Student: I have two sequences to work from. The target is a Knr4/Smi1-like domain-containing protein from Cardiobacterium: MNLDTYDLPDSYRAYMATRDPAVDAYYTFRERKRPLKDTRTYCLWSLRTIEEKQPVIRTPYYQDYWAQRQQAKHLRNKTAFAFGHATDGDGILFFHPENHGIWEIAPNDSARLLAATFADFFERAVFDREVDLRNFF
The starting binder is an antibody Fv, heavy chain then light chain: VH: QVQLVQSGAEVKKPGASVKVSCKASGYPDADLSLHWVRQAPGQGLEWMGEIKRIDGTTNYNEKFNTRVTMTRDTSTSTVYMELSSLRSEDTAVYYCVLVHKLLPGGYGYYWGQGTTVTVSS VL: DIQLTQSPSFLSASVGDRVTITCSASTSVYNLEWYQQKPGKAPKLLIYTVSYLQSGVPSRFSGSGSGTEFTLTISSLQPEDFATYYCHQYSNSPLTFGQGTKLEIK

A model of the two together, with the target as the first chain:
């Protein structure tokens, strides 16, 4: 997969340029309005994971899934880009196609904005661990 | 291409323990958990618990919480399920199931071949 | 725990028949799956997320439903479809299965 064919923030491209394409990275993200013990850990996908999961987003299931959320309507088109997921629950991280805002969308939750930019998201994220996709456990 | 190979059949007496292994091979997805599901003869499927790839954390069905232990050996890509204080009703086929989360509501599944555990006097 | 109750528990049908199996959940679920199992074999996933066919599953299988009520339909029963069918939820721990529906040839 060539990331240059997508409209992506420069800070994300710089981040991805430092990453092993077969290694996923996990970050804990704290939201101000949630108890600290309920902080969420997100997987930021390696290039290998993006290649596997990005086509699934374009399936009819996800077209229907996102059509019902007003702020998520733009995320169902072919220019929307998924780059991670929540490790608990079913949330998927997307870049908003117009402004690159970081959105989390889940089947039974409303769509929500986590950060206005990838740089802001990444500054607030705390590294947790890596998973090498070449190994199972 | 992913394959799960389980250890062989076991015959145990009541009160003993059994430890079943599940070795994974192939190219894994990043977001994995390995689950154990059992099936007694002529009965339905029963979920026992899971162990996550990322950090080895476990989540057990409360029915088994005091008797089941799931562990991993990262060097051999093997997960173990140990069930203690065996009773005759623990006689079942035990399956390991590799579950990878694709996207909301989407899952990939790979089942091991099953391990028969017989508990009899 | 989320209880899944299948109906019927046993069904006798002929090749070519349309068959419907229902699954009722004690509370709302959204990750509802259907498995097929033949004697001596591991279960095989047919349908995930209520209505999406797993790769390699024939189009005569379909799933529908929402909330607490779900159905599996086989539009024209084939000889290889005689098996036991399970619904399964992965919305909440513990993961649970329906008690099964045994489908036999008449």
């Amino acid at each position: 997969m060539n990331l240059d064919t997508y409209d992506l923030p420069d800070s994300y491209r710089a981040y991805m340029a430092t990453r092993d394409p077969a290694v996923d990275a996990y970050y804990t993200f704290r939201e101000r309005k949630r108890p600290l013990k309920d902080t969420r850990t997100y997987c930021l996908w390696s290039l290998r994971t993006i290649e596997e999961k990005q086509p699934v987003i374009r399936t009819p299931y996800y077209q229907d899934y996102w059509a019902q959320r007003q702020q998520a309507k733009h995320l169902r088109n072919k220019t929307a880009f998924a780059f991670g997921h929540a490790t608990d629950g079913d949330g998927i991280l997307f870049f908003h196609p117009e402004n690159h805002g970081i959105w989390e969308i889940a089947p039974n939750d409303s769509a929500r904005l986590l950060a206005a930019t990838f740089a802001d998201f990444f500054e607030r994220a705390v590294f947790d661990r890596e998973v090498d996709l070449r190994n199972f456990f | 291409q992913v394959q799960l190979v389980q250890s062989g059949a076991e015959v145990k007496k009541p009160g003993a323990s059994v430890k079943v292994s599940c070795k994974a091979s192939g190219y894994p997805d990043a977001d994995l958990s390995l689950h154990w599901v059992r099936q007694a003869p002529g009965q339905g499927l029963e979920w026992m618990g899971e162990i996550k790839r990322i950090d080895g954390t476990t989540n057990y069905n409360e029915k088994f919480n005091t008797r089941v232990t799931m562990t991993r050996d990262t060097s051999t890509s093997t997960v173990y399920m140990e069930l203690s204080s065996l009773r005759s009703e623990d006689t079942a086929v035990y399956y390991c199931v590799l579950v990878h989360k694709l996207l909301p509501g989407g899952y990939g599944y790979y089942w091991g071949q099953g391990t028969t555990v017989t508990v009899s006097s | 725990d989320i209880q899944l109750t299948q109906s019927p528990s046993f069904l006798s049908a002929s090749v070519g028949d349309r068959v419907t199996i229902t699954c009722s959940a004690s509370t709302s679920v959204y990750n509802l799956e259907w498995y097929q199992q033949k004697p001596g074999k591991a279960p095989k996933l047919l349908i995930y997320t209520v209505s999406y066919l797993q790769s390699g599953v024939p189009s005569r299988f379909s799933g529908s439903g929402s909330g607490t009520e779900f159905t599996l339909t086989i539009s024209s029963l084939q000889p290889e479809d005689f098996a036991t069918y399970y619904c399964h939820q992965y919305s909440n721990s513990p993961l649970t299965f329906g008690q099964g529906t045994k489908l036999e040839i008449k």
Where do they meet?

Tutor: I'll mark binder residues H: or L: and leave target residues bare, with numbers running sequentially along each chain as shown. The target offers three kinds of surface. F136 and F137, near its C-terminus, lie under the heavy chain's framework and first two CDRs. W45, V56, I57, Y62 and I92 form an apolar patch that takes L103 of CDR-H3. Around them sit charges: R48, E52, K53, D90 and R129. The light chain mostly meets Y61, at the edge. Everything here, poses and rankings alike, is computed; no assay stands behind it. Each replacement is tried on the running best.

Student: Start with CDR-H3. H:K101 forms a salt bridge with D90, and its side chain hydrogen-bonds to the backbone of G89. Does H:K101Y strengthen how the binder holds onto the target?

Tutor: No, binding is predicted to get weaker, so the starting design remains the running best. The model gives no reliable position for Y101, so its new contacts can't be read. A likely reason is charge: tyrosine can't replace lysine's positive partner for D90.

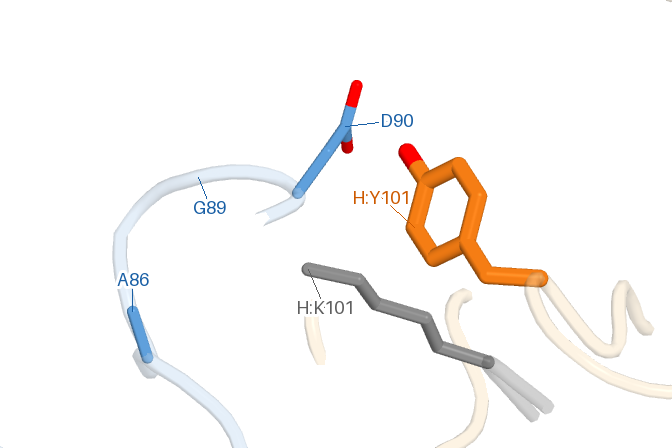
Close-up of H:K101Y near A86, G89 and D90, with the old side chain in gray, the new one in orange and the target's residues in blue. In every panel, a dashed line is a polar contact in that particular model; a bond that most other predictions lack is treated as absent in the text.

Student: In CDR-H1, H:Y27 packs against R48 and hydrogen-bonds to it. Is binding to the target enhanced by the H:Y27R variant?

Tutor: Yes, enhanced, by prediction, and R27 joins the running best. It still packs against R48, despite the like charges, and it gains a salt bridge with E52. That attraction probably outweighs the repulsion from R48.

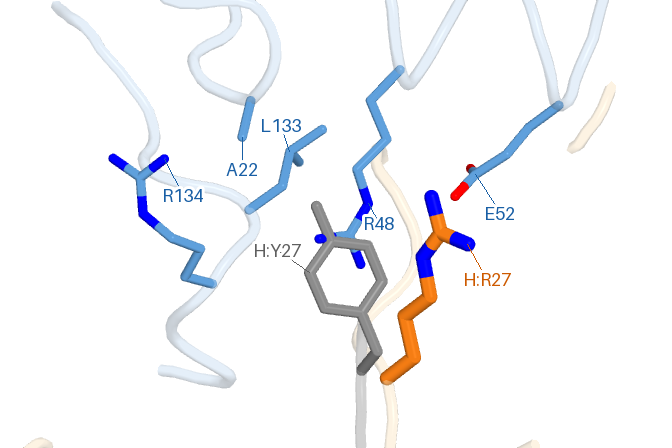
Close-up of H:Y27R with A22, R48, E52, L133 and R134 of the target.

Student: On the light chain, L:Y52 in CDR-L2 stacks up against Y61. For my report I need a short answer, if you would be so kind: what is the expected effect of L:Y52N on binding?

Tutor: Expected to have no real effect, so the running best keeps Y52. N52 makes only glancing contact with Y61. Elsewhere, H:R53 no longer packs on L133, and H:K101 loses its backbone hydrogen bond to K53. The ranking hardly moves even so, which suggests that the aromatic contact at this edge contributes little.

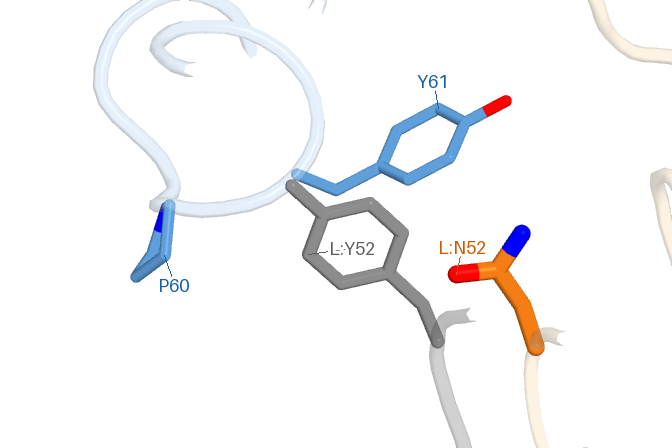
Close-up of L:Y52N beside P60 and Y61 of the target.

Student: This round has two replacements together. H:G26, in CDR-H1, just grazes F136, while H:L103 fills the apolar patch of W45, V56, I57, Y62 and I92. Is the H:G26D, H:L103F variant a stronger binder?

Tutor: No, it's predicted to be a much weaker binder, and neither change is kept. Neither new side chain is placed reliably. Phenylalanine is bulkier than leucine and may not fit the patch, but D26 arrives at the same time, so the blame can't be divided.

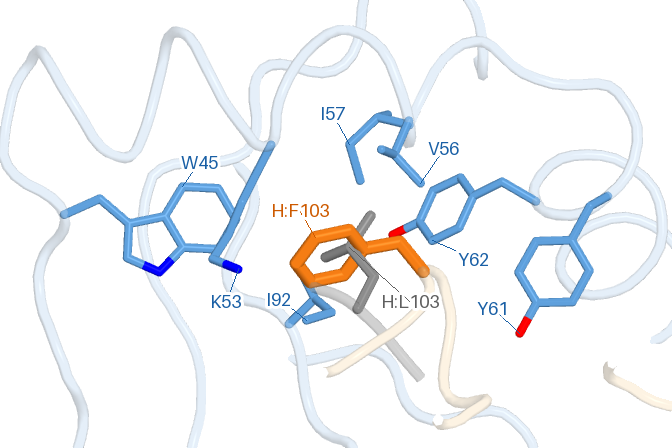
Close-up of H:L103F among W45, K53, V56, I57, Y61, Y62 and I92 of the target.

Student: L:N92 is in CDR-L3 and has no steady contact with the target. If L:N92D were made, would binding suffer?

Tutor: Yes, the prediction is that binding would suffer, and N92 stays. D92 has no steady contact either. H:R53 stops packing on V131, and L:Y30 loses a hydrogen bond to D90, but nothing links those shifts clearly to the new charge. The contacts don't explain this one.

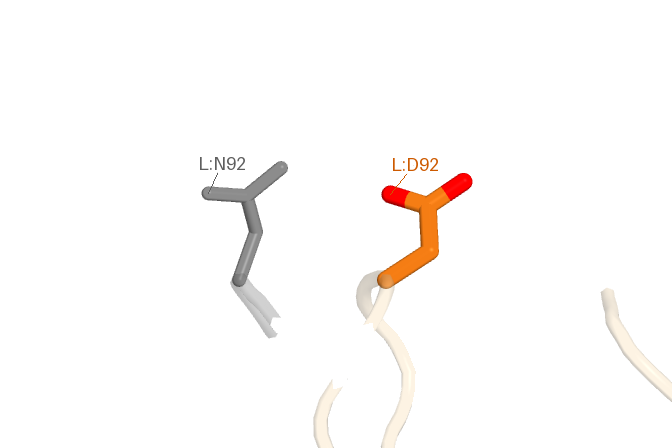
Close-up of L:N92D, with the old binder laid onto the new pose and no target residue near enough to be drawn.

Student: Another pair. H:R27 now packs on R48 and bridges to E52; H:L102, in CDR-H3, packs on V56 and has a backbone hydrogen bond to K53. Categorise H:R27L with H:L102F: affinity-enhancing, affinity-reducing, or affinity-neutral.

Tutor: Affinity-reducing, and by a large margin in the predictions; the running best is unchanged. Neither new residue gets a dependable pose. Losing the arginine's charge beside E52 is a plausible cost, but so is a bulky ring at 102, and this round can't separate them.

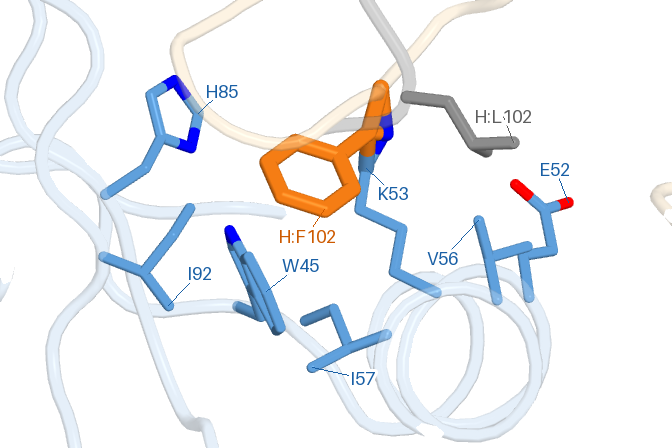
Close-up of H:L102F near W45, E52, K53, V56, I57, H85 and I92 of the target.

Student: H:P28, in CDR-H1, packs on F136, and its backbone hydrogen-bonds to R48. Does H:P28G strengthen the hold on the target?

Tutor: No, binding is predicted to weaken, so P28 stays. G28 only brushes R48, L133 and F136. H:A30 picks up packing on V131 and H:L32 on F136, while L:Y30 loses its hydrogen bond to D90. Glycine has no side chain to cover F136, which probably costs more than the neighbors recover.

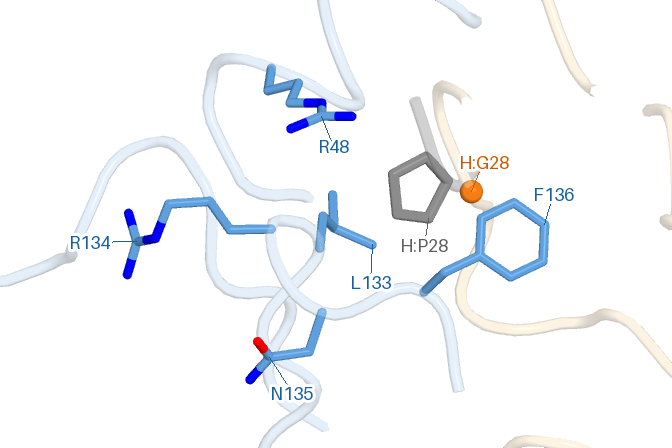
Close-up of H:P28G with R48, L133, R134, N135 and F136 of the target.

Student: Two more together. H:I54, in CDR-H2, packs on Y26 and R129, with a backbone hydrogen bond to R129. H:L103 is still in its apolar patch. Is binding enhanced by the H:I54T, H:L103I variant?

Tutor: No, it's essentially unaltered in the predictions, and the running best stands. T54 keeps the backbone bond and packs on Y26 and V131. I103 touches only V56 and Y62, and lightly. H:K101 gives up its salt bridge with D90 but gains a hydrogen bond to the backbone of A86, and H:L32 now packs on F136. Gains may be offsetting losses, though the pair hides what each replacement does alone.

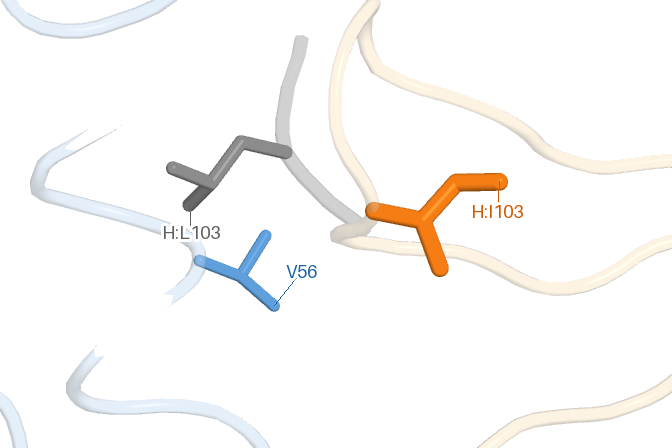
Close-up of H:L103I near V56 of the target, with the old binder laid onto the new pose.

Student: H:D29 in CDR-H1 sits close to E52, and both are negative. For my report, briefly: what is the expected effect of H:D29G on binding?

Tutor: Expected to enhance binding, and by a wide margin. G29 enters the running best. It barely meets E52 and L133, yet H:H100 now hydrogen-bonds to E52. There are losses too: H:R27 no longer bridges to E52, and the side chains of H:R53 and H:K101 drop hydrogen bonds to the backbones of D132 and G89. The likeliest reason for the gain is relief from two negative charges facing each other.

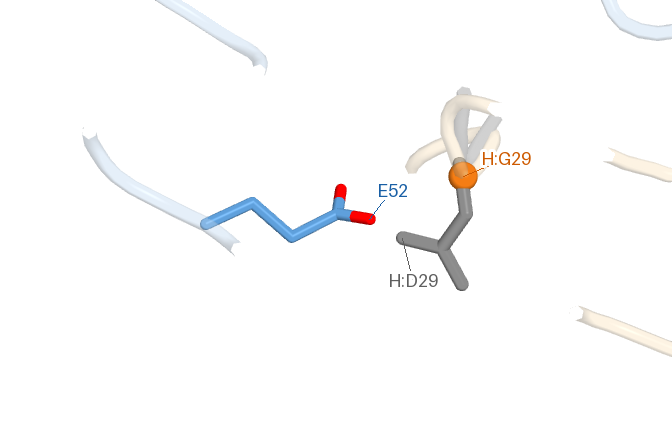
Close-up of H:D29G beside E52 of the target.

Student: Back to H:P28, which now packs on N135 as well as F136 and keeps its backbone bond to R48. Is the H:P28N variant a stronger binder?

Tutor: No, it's predicted to be far weaker, so proline stays again. N28 packs on L133 and F136, and its side chain hydrogen-bonds to the backbones of L133 and N135. Meanwhile H:L103 and H:P104 both lose backbone hydrogen bonds to Y62. As with glycine, the compact apolar side chain is gone, and here the new polar contacts don't seem to make up for it.

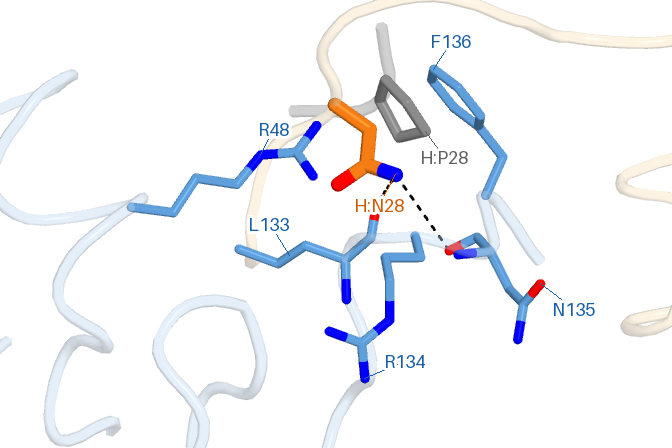
Close-up of H:P28N with R48, L133, R134, N135 and F136 of the target.

Student: A pair across both chains: H:L102 has its backbone bond to K53, and L:Y52 packs on Y61. If H:L102I and L:Y52N were made, would binding suffer?

Tutor: No, binding is predicted to improve, and both replacements are carried forward. I102 keeps the bond to K53 and packs on V56; N52 has no steady contact. L:Y52N alone was neutral on an earlier running best, so I102's apolar contact is the likelier source of the gain, but no round tests it alone.

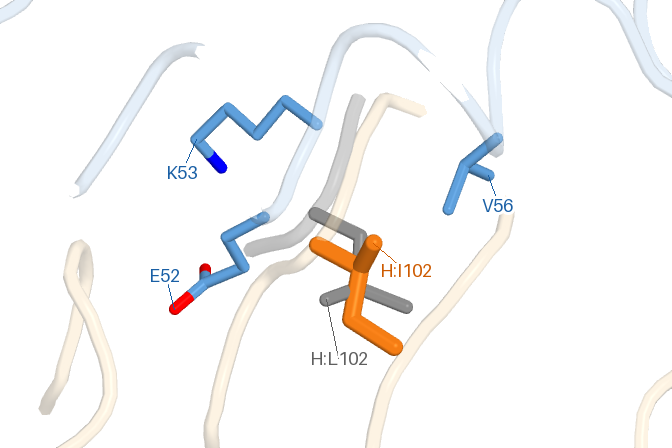
Close-up of H:L102I with E52, K53 and V56 of the target.

Student: Then test that position. H:I102 packs on V56 and has its backbone bond to K53. Categorise H:I102D: affinity-enhancing, affinity-reducing, or affinity-neutral.

Tutor: Affinity-reducing, with a large predicted drop, so I102 stays. D102 keeps the backbone bond and even adds a salt bridge with K53, but the packing on V56 is gone. A charged side chain is probably a poor substitute for an apolar one here, even with K53 close by.

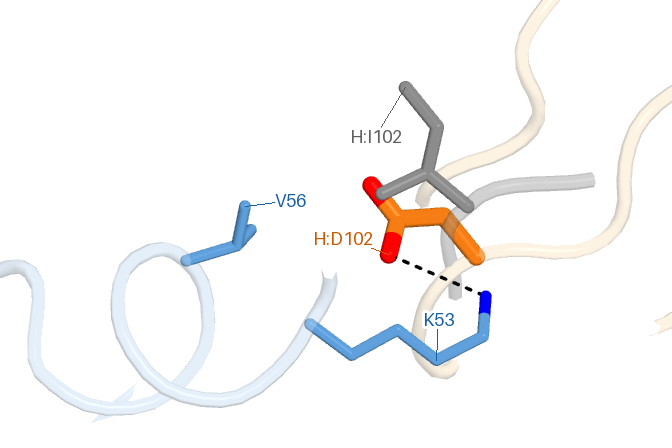
Close-up of H:I102D beside K53 and V56 of the target.

Student: H:R53, in CDR-H2, packs on V131 and L133, and its side chain hydrogen-bonds to the backbones of L133, N135 and F136. Does H:R53Y strengthen the hold?

Tutor: No, binding is predicted to get much weaker, and R53 stays. Y53 has no trustworthy pose. Tyrosine has less hydrogen-bonding capacity than arginine, so it probably can't replace all three bonds.

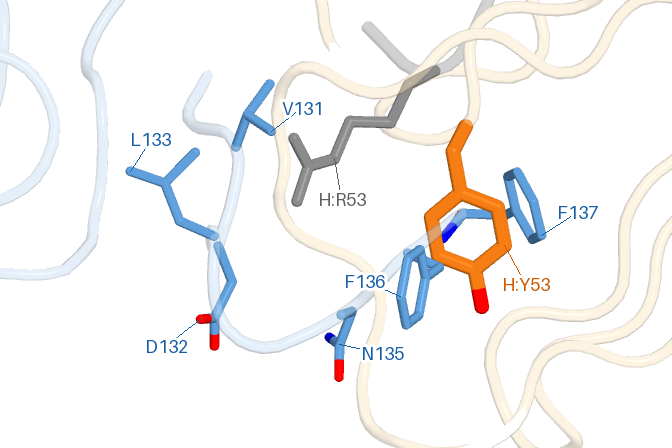
Close-up of H:R53Y, the variant laid onto the earlier design's pose, with V131, D132, L133, N135, F136 and F137 of the target.

Student: L:Y30, in CDR-L1, has no steady contact in the running best. Is binding enhanced by the L:Y30L variant?

Tutor: No, it's predicted to be essentially unaltered, and Y30 is retained. L30 does pack on Y65, but one more apolar contact at the edge of the site seems to add little.

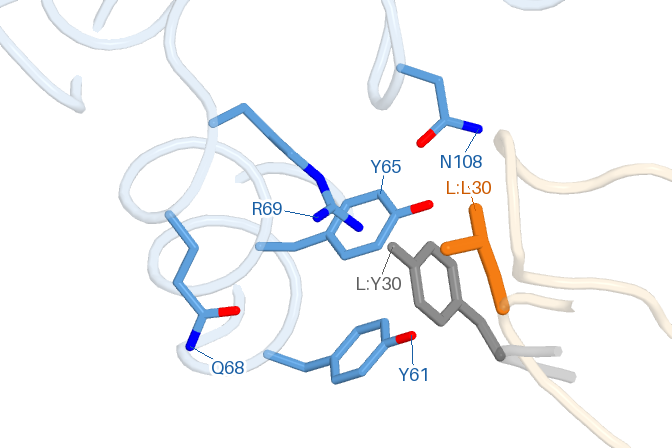
Close-up of L:Y30L near Y61, Y65, Q68, R69 and N108 of the target.

Student: H:L32, in CDR-H1, only skims F136. In brief, for my report: what is the expected effect of H:L32I on binding?

Tutor: Expected to have no effect, so L32 stays. I32 packs on F136 more firmly, but the two side chains are equal in size and both apolar, which probably explains the small difference.

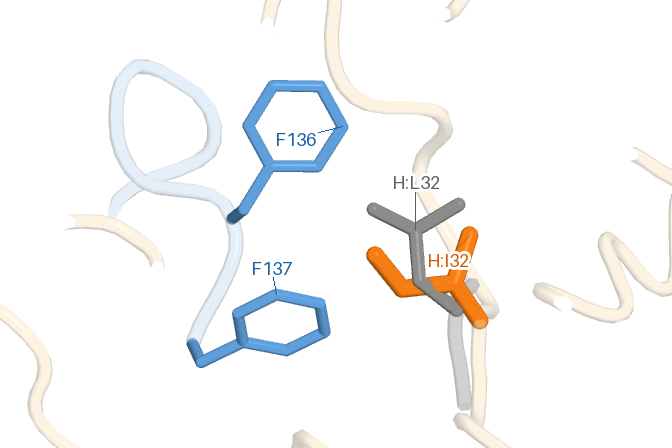
Close-up of H:L32I with F136 and F137 of the target.

Student: So which design comes out on top?

Tutor: The one with H:Y27R, H:D29G, H:L102I and L:Y52N, predicted to bind far better than the start. Its sequence is: VH: QVQLVQSGAEVKKPGASVKVSCKASGRPGADLSLHWVRQAPGQGLEWMGEIKRIDGTTNYNEKFNTRVTMTRDTSTSTVYMELSSLRSEDTAVYYCVLVHKILPGGYGYYWGQGTTVTVSS VL: DIQLTQSPSFLSASVGDRVTITCSASTSVYNLEWYQQKPGKAPKLLIYTVSNLQSGVPSRFSGSGSGTEFTLTISSLQPEDFATYYCHQYSNSPLTFGQGTKLEIK

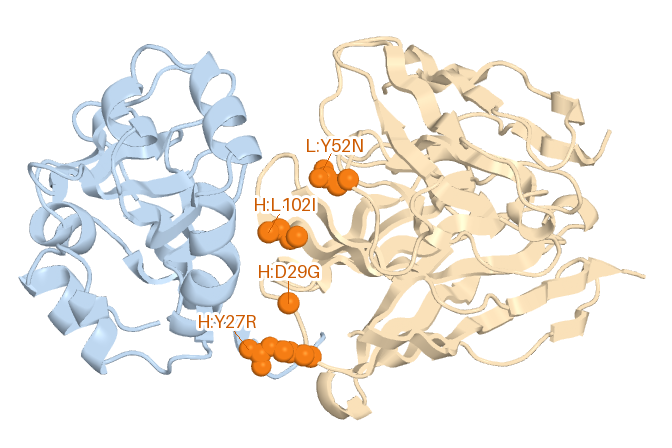
The whole final complex, with the target in pale blue, the binder in pale orange and the side chains that differ from the start as orange spheres.

Student: What does this target want from a binder, then?

Tutor: The predictions favor a heavy chain that does most of the work. Over F136, they favor proline at H:28; glycine and asparagine both rank lower. At H:53 they favor arginine, whose side chain reaches several backbone groups between L133 and F136, and tyrosine there looks costly. Near E52, avoid a negative charge at H:29. Arginine at H:27 beats tyrosine, although its salt bridge with E52 is absent from the final pose, so the reason it helps is less sure. Lysine at H:101 suits D90 better than tyrosine does. At H:102, beside V56, an apolar, branched side chain is favored and aspartate is not; phenylalanine looks doubtful, but was tried only alongside another change. H:103 wants a mid-sized apolar residue for the patch around V56 and Y62: isoleucine held steady and phenylalanine did badly, each in a pair. The light chain tolerates changes at 30 and 52, but an aspartate at L:92 is best avoided, even though the contacts don't say why.